Mutating an antibody Fv against an Immunity protein 40 domain-containing protein

Target, the Immunity protein 40 domain-containing protein from Bacteroidaceae: MDSVFNLNGLGINNVAYSKCEALRMIGCFEEQGIPVLGGDVFLLKDNIPSLTYDNWYCDKNPQESDQEYVIRSCKKAYEYVSTYNSADSNKVLFSLVH

Starting Fv, with VH and VL each numbered sequentially: VH: QVQLQQSRAELARPGASVKMSCKASGYKDRNNWMQWVKQRPGQALEWIGYINIRSGYTKNNQKFKDKATLTADKSSSTAYMQLSSLTSDDSAVYYCARLQRGATYWGQGTTLTVSS VL: DIVLTQSPAILSVTPGDSVSLSCRASQSVGDYLHWYQQRSHESPRLLITYADDKESGIPSRFSGNGSGTDFTLNINSVETEDFGMYFCQQDYQFPSTFGGGTKLEIK

Folding the sequences together gives this model.
Amino acid sequence: MDSVFNLNGLGINNVAYSKCEALRMIGCFEEQGIPVLGGDVFLLKDNIPSLTYDNWYCDKNPQESDQEYVIRSCKKAYEYVSTYNSADSNKVLFSLVH
Amino acid sequence: QVQLQQSRAELARPGASVKMSCKASGYKDRNNWMQWVKQRPGQALEWIGYINIRSGYTKNNQKFKDKATLTADKSSSTAYMQLSSLTSDDSAVYYCARLQRGATYWGQGTTLTVSS
Amino acid sequence: DIVLTQSPAILSVTPGDSVSLSCRASQSVGDYLHWYQQRSHESPRLLITYADDKESGIPSRFSGNGSGTDFTLNINSVETEDFGMYFCQQDYQFPSTFGGGTKLEIK
């Protein structure tokens, strides 16, 4: 089972990750100082990603430093992905906007 | 409480273009997926496409590829739909709806009348 | 495109009657089917998502069932505010499509 899927068929120039891979990528972004602006949730239908329309976002606060934003945005993304509930948990994918 | 406020009814002539809007409001308003739907009397609702108002990701029903252009303004939480090369077949009520699990919130609709 | 066929086109009932509205898909849509109510001069209102999951605030007299190609919306003991149009929508495959609707009217 693949851990990364392209989203071009949905009009999205990005990829979606399995839960485990998404959590790993969020950790990598934080280490690299890259904030996670938000993301979208997908389900596999016959091995093809489809939108659930669930999403999250984390906007930078006006007086927040870049470093503070990276920490807060990556923490929010990690919490969202790790706690996401679905009956079909092995079919759930996440995209990350960075 | 999310509310979707759509722009006023439009009168247009054949061949013209119109741009209608759908503004999301509410203190918990977030970047969400919006769809646009066409409703003509006596006909099934038609899905035009969707847009993510924060990212701009969009996809149109192929039937509307050259008819409808979906855009958004993230700062105002407003989705836009421009209809071009209008004909009488474009006369309809157009709805925006916020997608979550199904279309949970709907705007009040914008009536477009195209007359010669 | 996936065609959704709703039947009957018109359903005339007396308040208190229980009714079932049918939506049939031309191919399987799994459980990716939603039901909407539209009263005269109003926007559509979501009743049921994913075939059988009732939206918050929707009265208990509404229920949905089905999967694949055959879906049903049930209204137990119709009330006067229930008269109007009912639509199904599939969100399984692009483009998303709607059924032609069932008009629920007073007998």

All structures and binding effects were predicted from computer-generated models, and none was measured.

For the mutant carrying VH R30T, in CDR-H1, association with the target was predicted to be favored over the starting Fv. The arginine had rested against target Y57, whereas the shorter threonine only grazed target N55, and VL F94 lost its contact with target L10. These contacts did not explain the gain. The mutant became the template, the design on which further mutations were made.

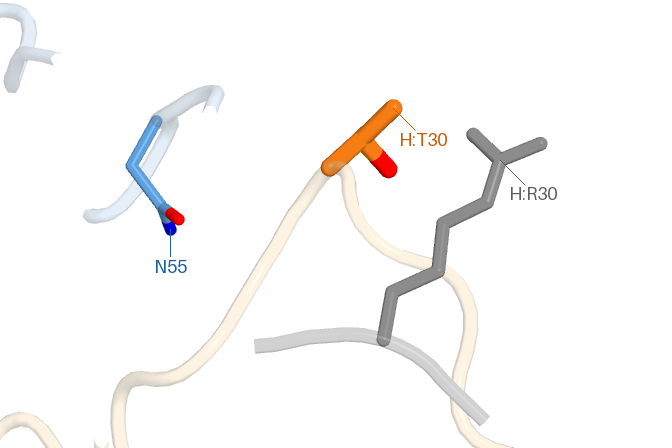
VH R30T near target N55, with the old binder laid onto the new pose, the old side chain gray, the new one orange and target residues blue. The close-ups each come from a single predicted structure, whose polar contacts are dashed; a bond that most other predictions lack is treated as absent in the text.

The VH N52Y + VL Y92V mutant was predicted to bind far less strongly than the template. VH N52, in CDR-H2, had lightly touched target D40, while VL Y92, in CDR-L3, had held target K45 through packing and a backbone hydrogen bond. The mutant could not be placed reliably on the target. Crowding near D40 or lost aromatic cover for K45 might have been responsible.

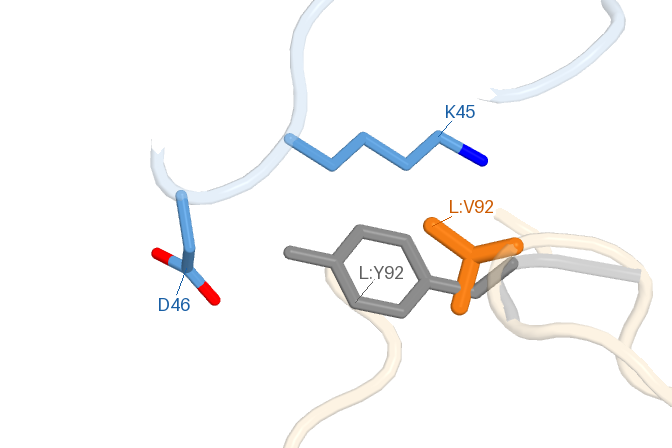
VL Y92V beside target K45 and D46, with the mutant laid onto the template's pose.

Under VH Y57R, in CDR-H2, the modelled interface became much weaker. The tyrosine had packed against target I12, and with arginine no dependable pose emerged. A flexible, charged side chain was probably a poor substitute for a ring against this hydrophobic residue.

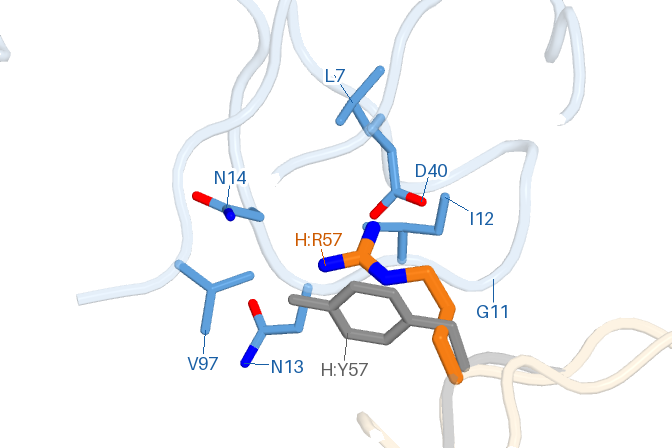
VH Y57R near target I12, N13, N14 and D40, with the mutant laid onto the template's pose.

VH W33Y + VL Y92F sharply reduced predicted affinity. VH W33, in CDR-H1, had hydrogen-bonded to target D40 and packed against D40, L51 and Y53, and VL Y92 had lain against target K45. Both positions remained aromatic, yet the binding mode became uncertain, and the effects of the smaller ring and the missing hydroxyl could not be separated.

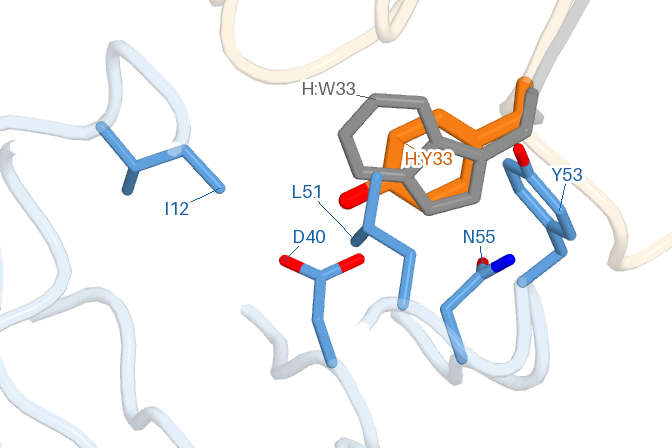
VH W33Y among target I12, D40, L51, Y53 and N55.

The computed outcome of VH N31G + VH W33Y was a large loss of binding. Besides replacing the tryptophan, this CDR-H1 pair removed the asparagine that had hydrogen-bonded to the backbone of target Y53. Again there was no reliable pose. Suspicion fell on W33Y, shared with the previous mutant, although it had not been isolated.

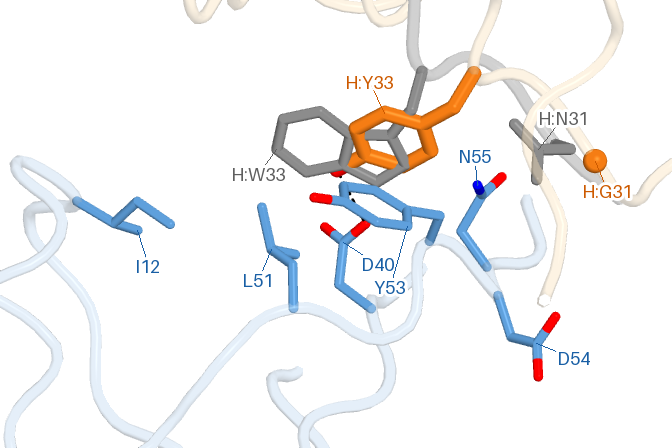
VH N31G + VH W33Y near target D40, L51, Y53, D54 and N55.

With VH Q100G + VL Y32V, predicted association was favored over the template. In CDR-H3, the glutamine's hydrogen bond to target D54 gave way to light contact between glycine and target T52 and Y53. In CDR-L1, valine packed against target K45 as tyrosine had. Elsewhere, VL D91 gained packing and a hydrogen bond with target Y53, and VL F94 returned to target L10, although VH N31 lost its bond to the Y53 backbone. The smaller residues may have let CDR-L3 settle more closely, but neither could be credited alone. Both entered the template.

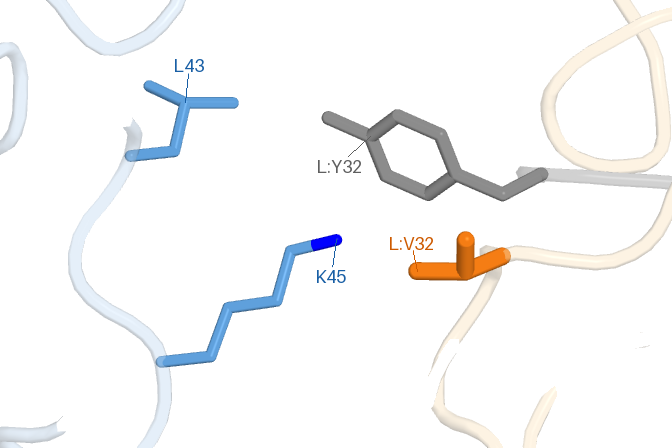
VL Y32V beside target L43 and K45.

On this template, the single mutant VH W33Y appeared in the model to bind far less strongly. Tyrosine kept the hydrogen bond to target D40 and the packing on D40, L51 and Y53, but did not reach I12. VH Y57 also lost target I12, and VH K59 lost its bond to the backbone of target G9. The larger indole ring thus seemed necessary to span this hydrophobic patch.

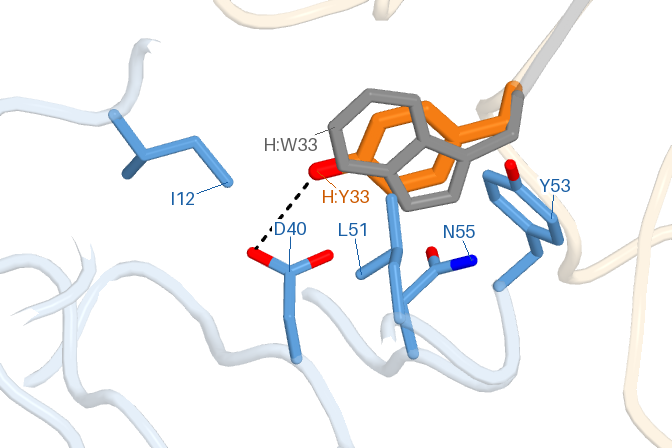
VH W33Y against target I12, D40, L51, Y53 and N55.

Under VL G30S + VL D52S, the predicted interface became stronger. Position 30, in CDR-L1, went from no stable contact to brushing target K45 and D46, while position 52, in CDR-L2, had no stable contact with either side chain. The firmer additions were in CDR-H1: VH D29 formed a main-chain hydrogen bond with target Y57 and a salt bridge with target K76, and VH T30 packed against target W56. Any benefit was presumably indirect, and both serines were carried forward.

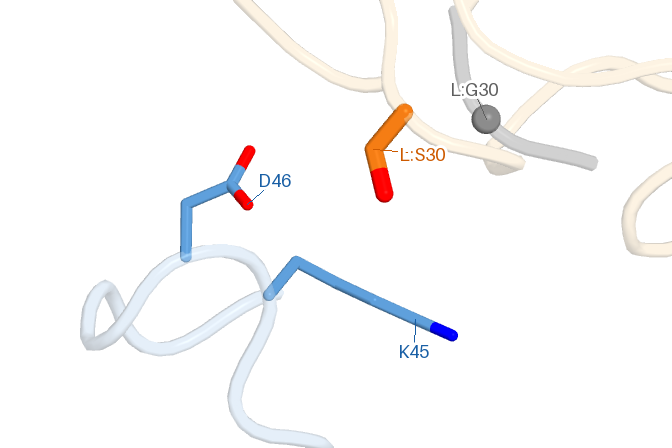
VL G30S beside target K45 and D46.

VH N31G + VH R101Y lowered predicted affinity. Position 31 only skimmed target N55 before and after. In CDR-H3, R101 had formed a salt bridge with target D54 and a hydrogen bond with target Y84, in addition to a backbone bond to D54. Tyrosine retained only the backbone bond, and VH Y57 lost a hydrogen bond to target N14. Removing the positive charge opposite D54 was the likeliest cause.

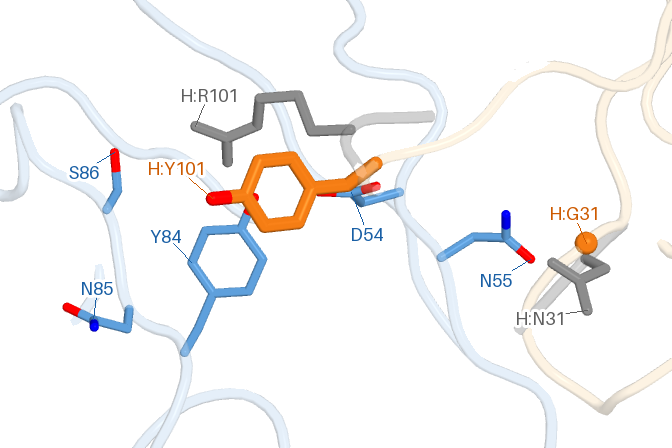
VH N31G + VH R101Y near target D54, N55 and Y84.

The modelled result of VH W33Y + VH R101Y was a loss of binding. VH Y33 again missed target I12. VH Y101 found packing on target L43 and T52 and a main-chain bond to T52, but gave up the D54 salt bridge and the Y84 bond. VH D29 and T30 also lost contacts along target N55 to Y57. The new packing apparently could not repay these losses.

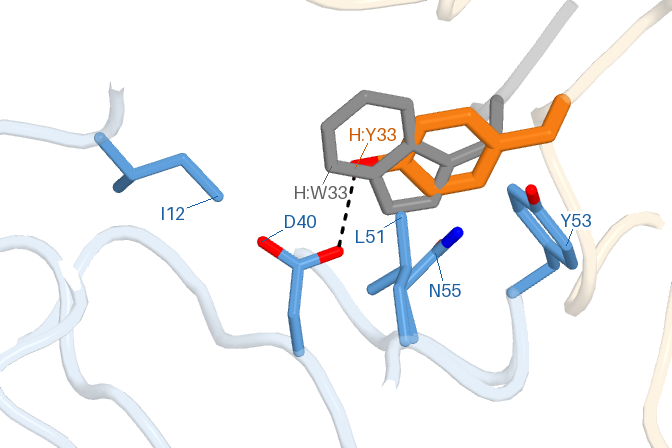
VH W33Y near target I12, D40, L51, Y53 and N55.

For VH D29M + VL D31Y, predicted association was strongly disfavored relative to the template. Each aspartate had paired with a target lysine, VH D29 with K76 and VL D31, in CDR-L1, with K45. The neutral replacements merely brushed target Y57 and D88, respectively. The pose shifted, and CDR-H1 lost its main-chain bond to target Y57 and contacts with target N55 and W56. The salt bridges may have helped to orient the Fv, though their separate contributions were unknown.

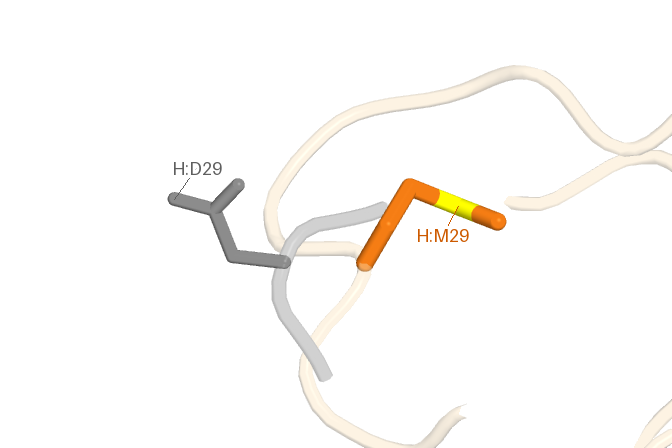
VH D29M, with the old binder laid onto the new pose and no target residue near enough to be drawn.

The VH T58I + VH R101Y mutant was expected to bind less strongly than the template. Position 58, in CDR-H2, made only glancing contact with target G11 as either residue. VH Y101 packed against target D54 and kept the backbone bond, but lacked the salt bridge and the bond to target Y84. This again suggested that a ring could not replace the arginine's polar interactions.

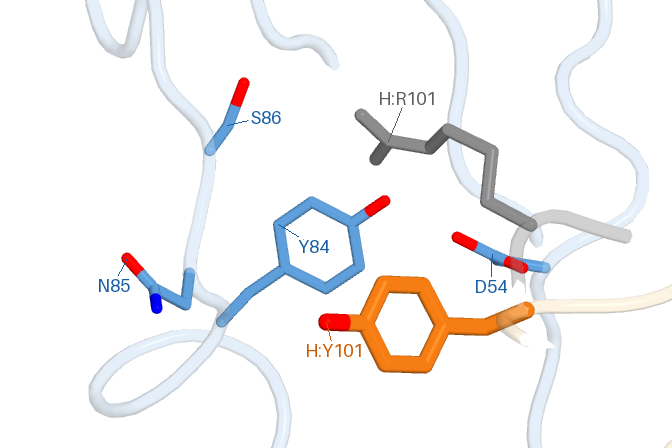
VH R101Y beside target D54, Y84, N85 and S86.

Under VH Y57R + VH R101E, the computed interface became much weaker. VH R57 formed a salt bridge with target D40, at the cost of the tyrosine's contacts with I12 and N14. VH E101 kept only the backbone bond to target D54 and put a like charge near it, which was probably repulsive. VH D29 and T30 lost contacts with target Y57, K76 and W56. Neither the new salt bridge nor added VL packing on target K45 and I48 appeared to compensate.

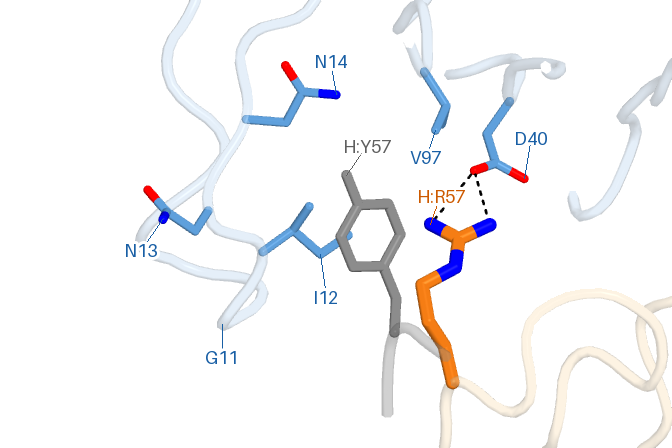
VH Y57R near target I12, N13, N14 and D40.

VH Y57R + VH R101Y greatly weakened predicted affinity. This time VH R57 only grazed target I12 and N13. VH Y101 reached target L43 and the T52 backbone, but lost the D54 salt bridge and the Y84 bond. Despite gains elsewhere at target K45, D46 and Y53, CDR-H1 loosened along target N55 to Y57. The other R101Y mutants had fallen less, which pointed to an added cost from Y57R.

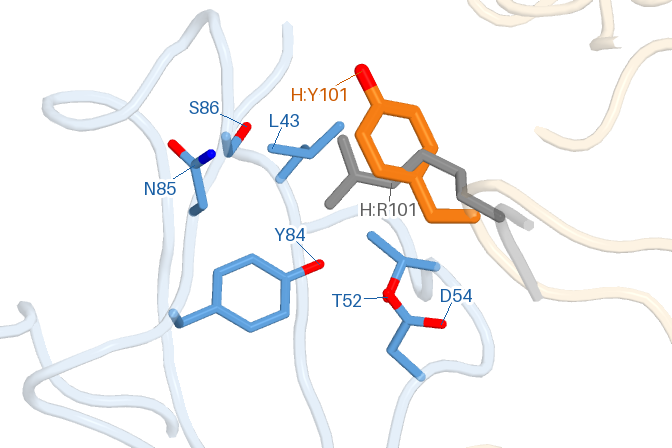
VH R101Y near target L43, T52, D54 and Y84.

The predicted outcome of VH W33Y alone, now on the template carrying both VL serines, was a loss of binding, though smaller than when it was last tested alone. Tyrosine preserved the tryptophan's contacts except that with target I12. VH K74 gained a salt bridge with target D59, but VH D29 lost target Y57 and K76, and VH Y50 lost its bond to the target L10 backbone. The smaller ring again seemed to unsettle the surrounding contacts.

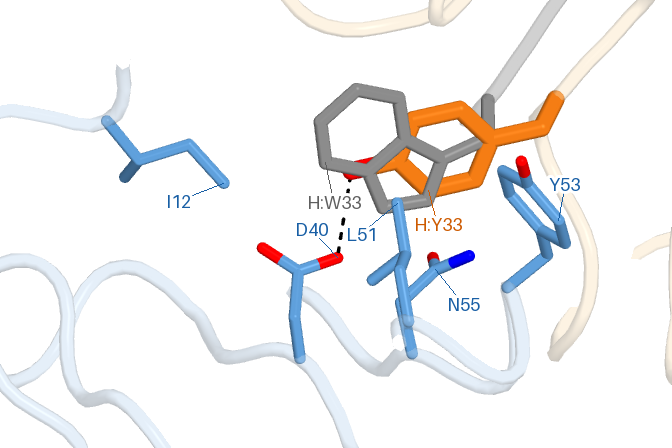
VH W33Y facing target I12, D40, L51, Y53 and N55.

With VH D29W + VH T30L, predicted association was heavily disfavored relative to the template. Tryptophan made no lasting contact, forfeiting the aspartate's bonds to target Y57 and K76. Leucine only skimmed target N55 and Y57, whereas threonine had made a backbone bond to N55 and packed against W56. These larger hydrophobic residues probably prevented CDR-H1 from lying along the target strand.

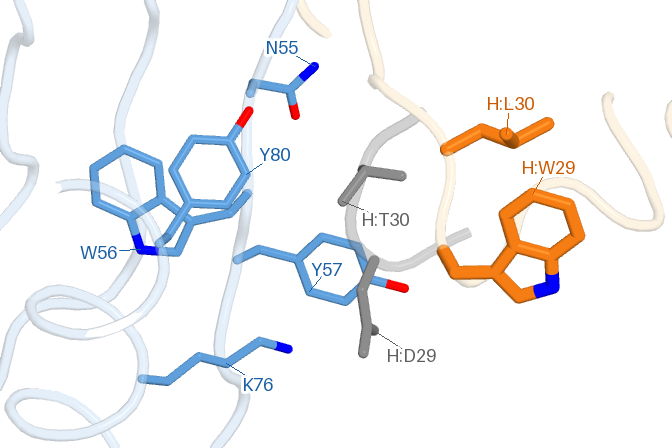
VH D29W + VH T30L near target N55, W56, Y57 and K76.

The best design was therefore the template carrying VH R30T + VH Q100G + VL G30S + VL Y32V + VL D52S. It had a confidently modelled interface and was predicted to bind far better than the starting Fv.

Final Fv: VH: QVQLQQSRAELARPGASVKMSCKASGYKDTNNWMQWVKQRPGQALEWIGYINIRSGYTKNNQKFKDKATLTADKSSSTAYMQLSSLTSDDSAVYYCARLGRGATYWGQGTTLTVSS VL: DIVLTQSPAILSVTPGDSVSLSCRASQSVSDVLHWYQQRSHESPRLLITYASDKESGIPSRFSGNGSGTDFTLNINSVETEDFGMYFCQQDYQFPSTFGGGTKLEIK

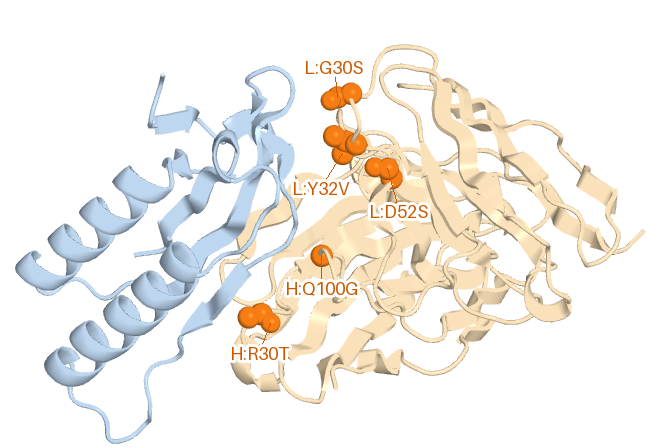
The whole final complex, with the target pale blue, the Fv pale orange and side chains differing from the start as orange spheres.

The predictions favored an aromatic core against this target: tryptophan at VH 33, spanning target I12, L51 and Y53 while hydrogen-bonding to D40, and tyrosine at VH 57, meeting target I12 and N14. VH Y50, VH L99 and VL D91 also enclosed target Y53, and VL Y92 and F94 covered target K45 and L10, respectively, although none was tested alone.

Around that core, the models favored complementary charges, with arginine at VH 101 for target D54 and aspartates at VH 29 and VL 31 for target K76 and K45. They also preferred a compact threonine at VH 30, beside the target N55 to Y57 strand, and, as pairs, small residues at VH 100 and VL 32 and serines at VL 30 and 52. The changes to avoid, on these predictions, were tyrosine at VH 33, arginine at VH 57, bulky hydrophobic residues at VH 29 and 30, and trading a salt bridge for an aromatic ring.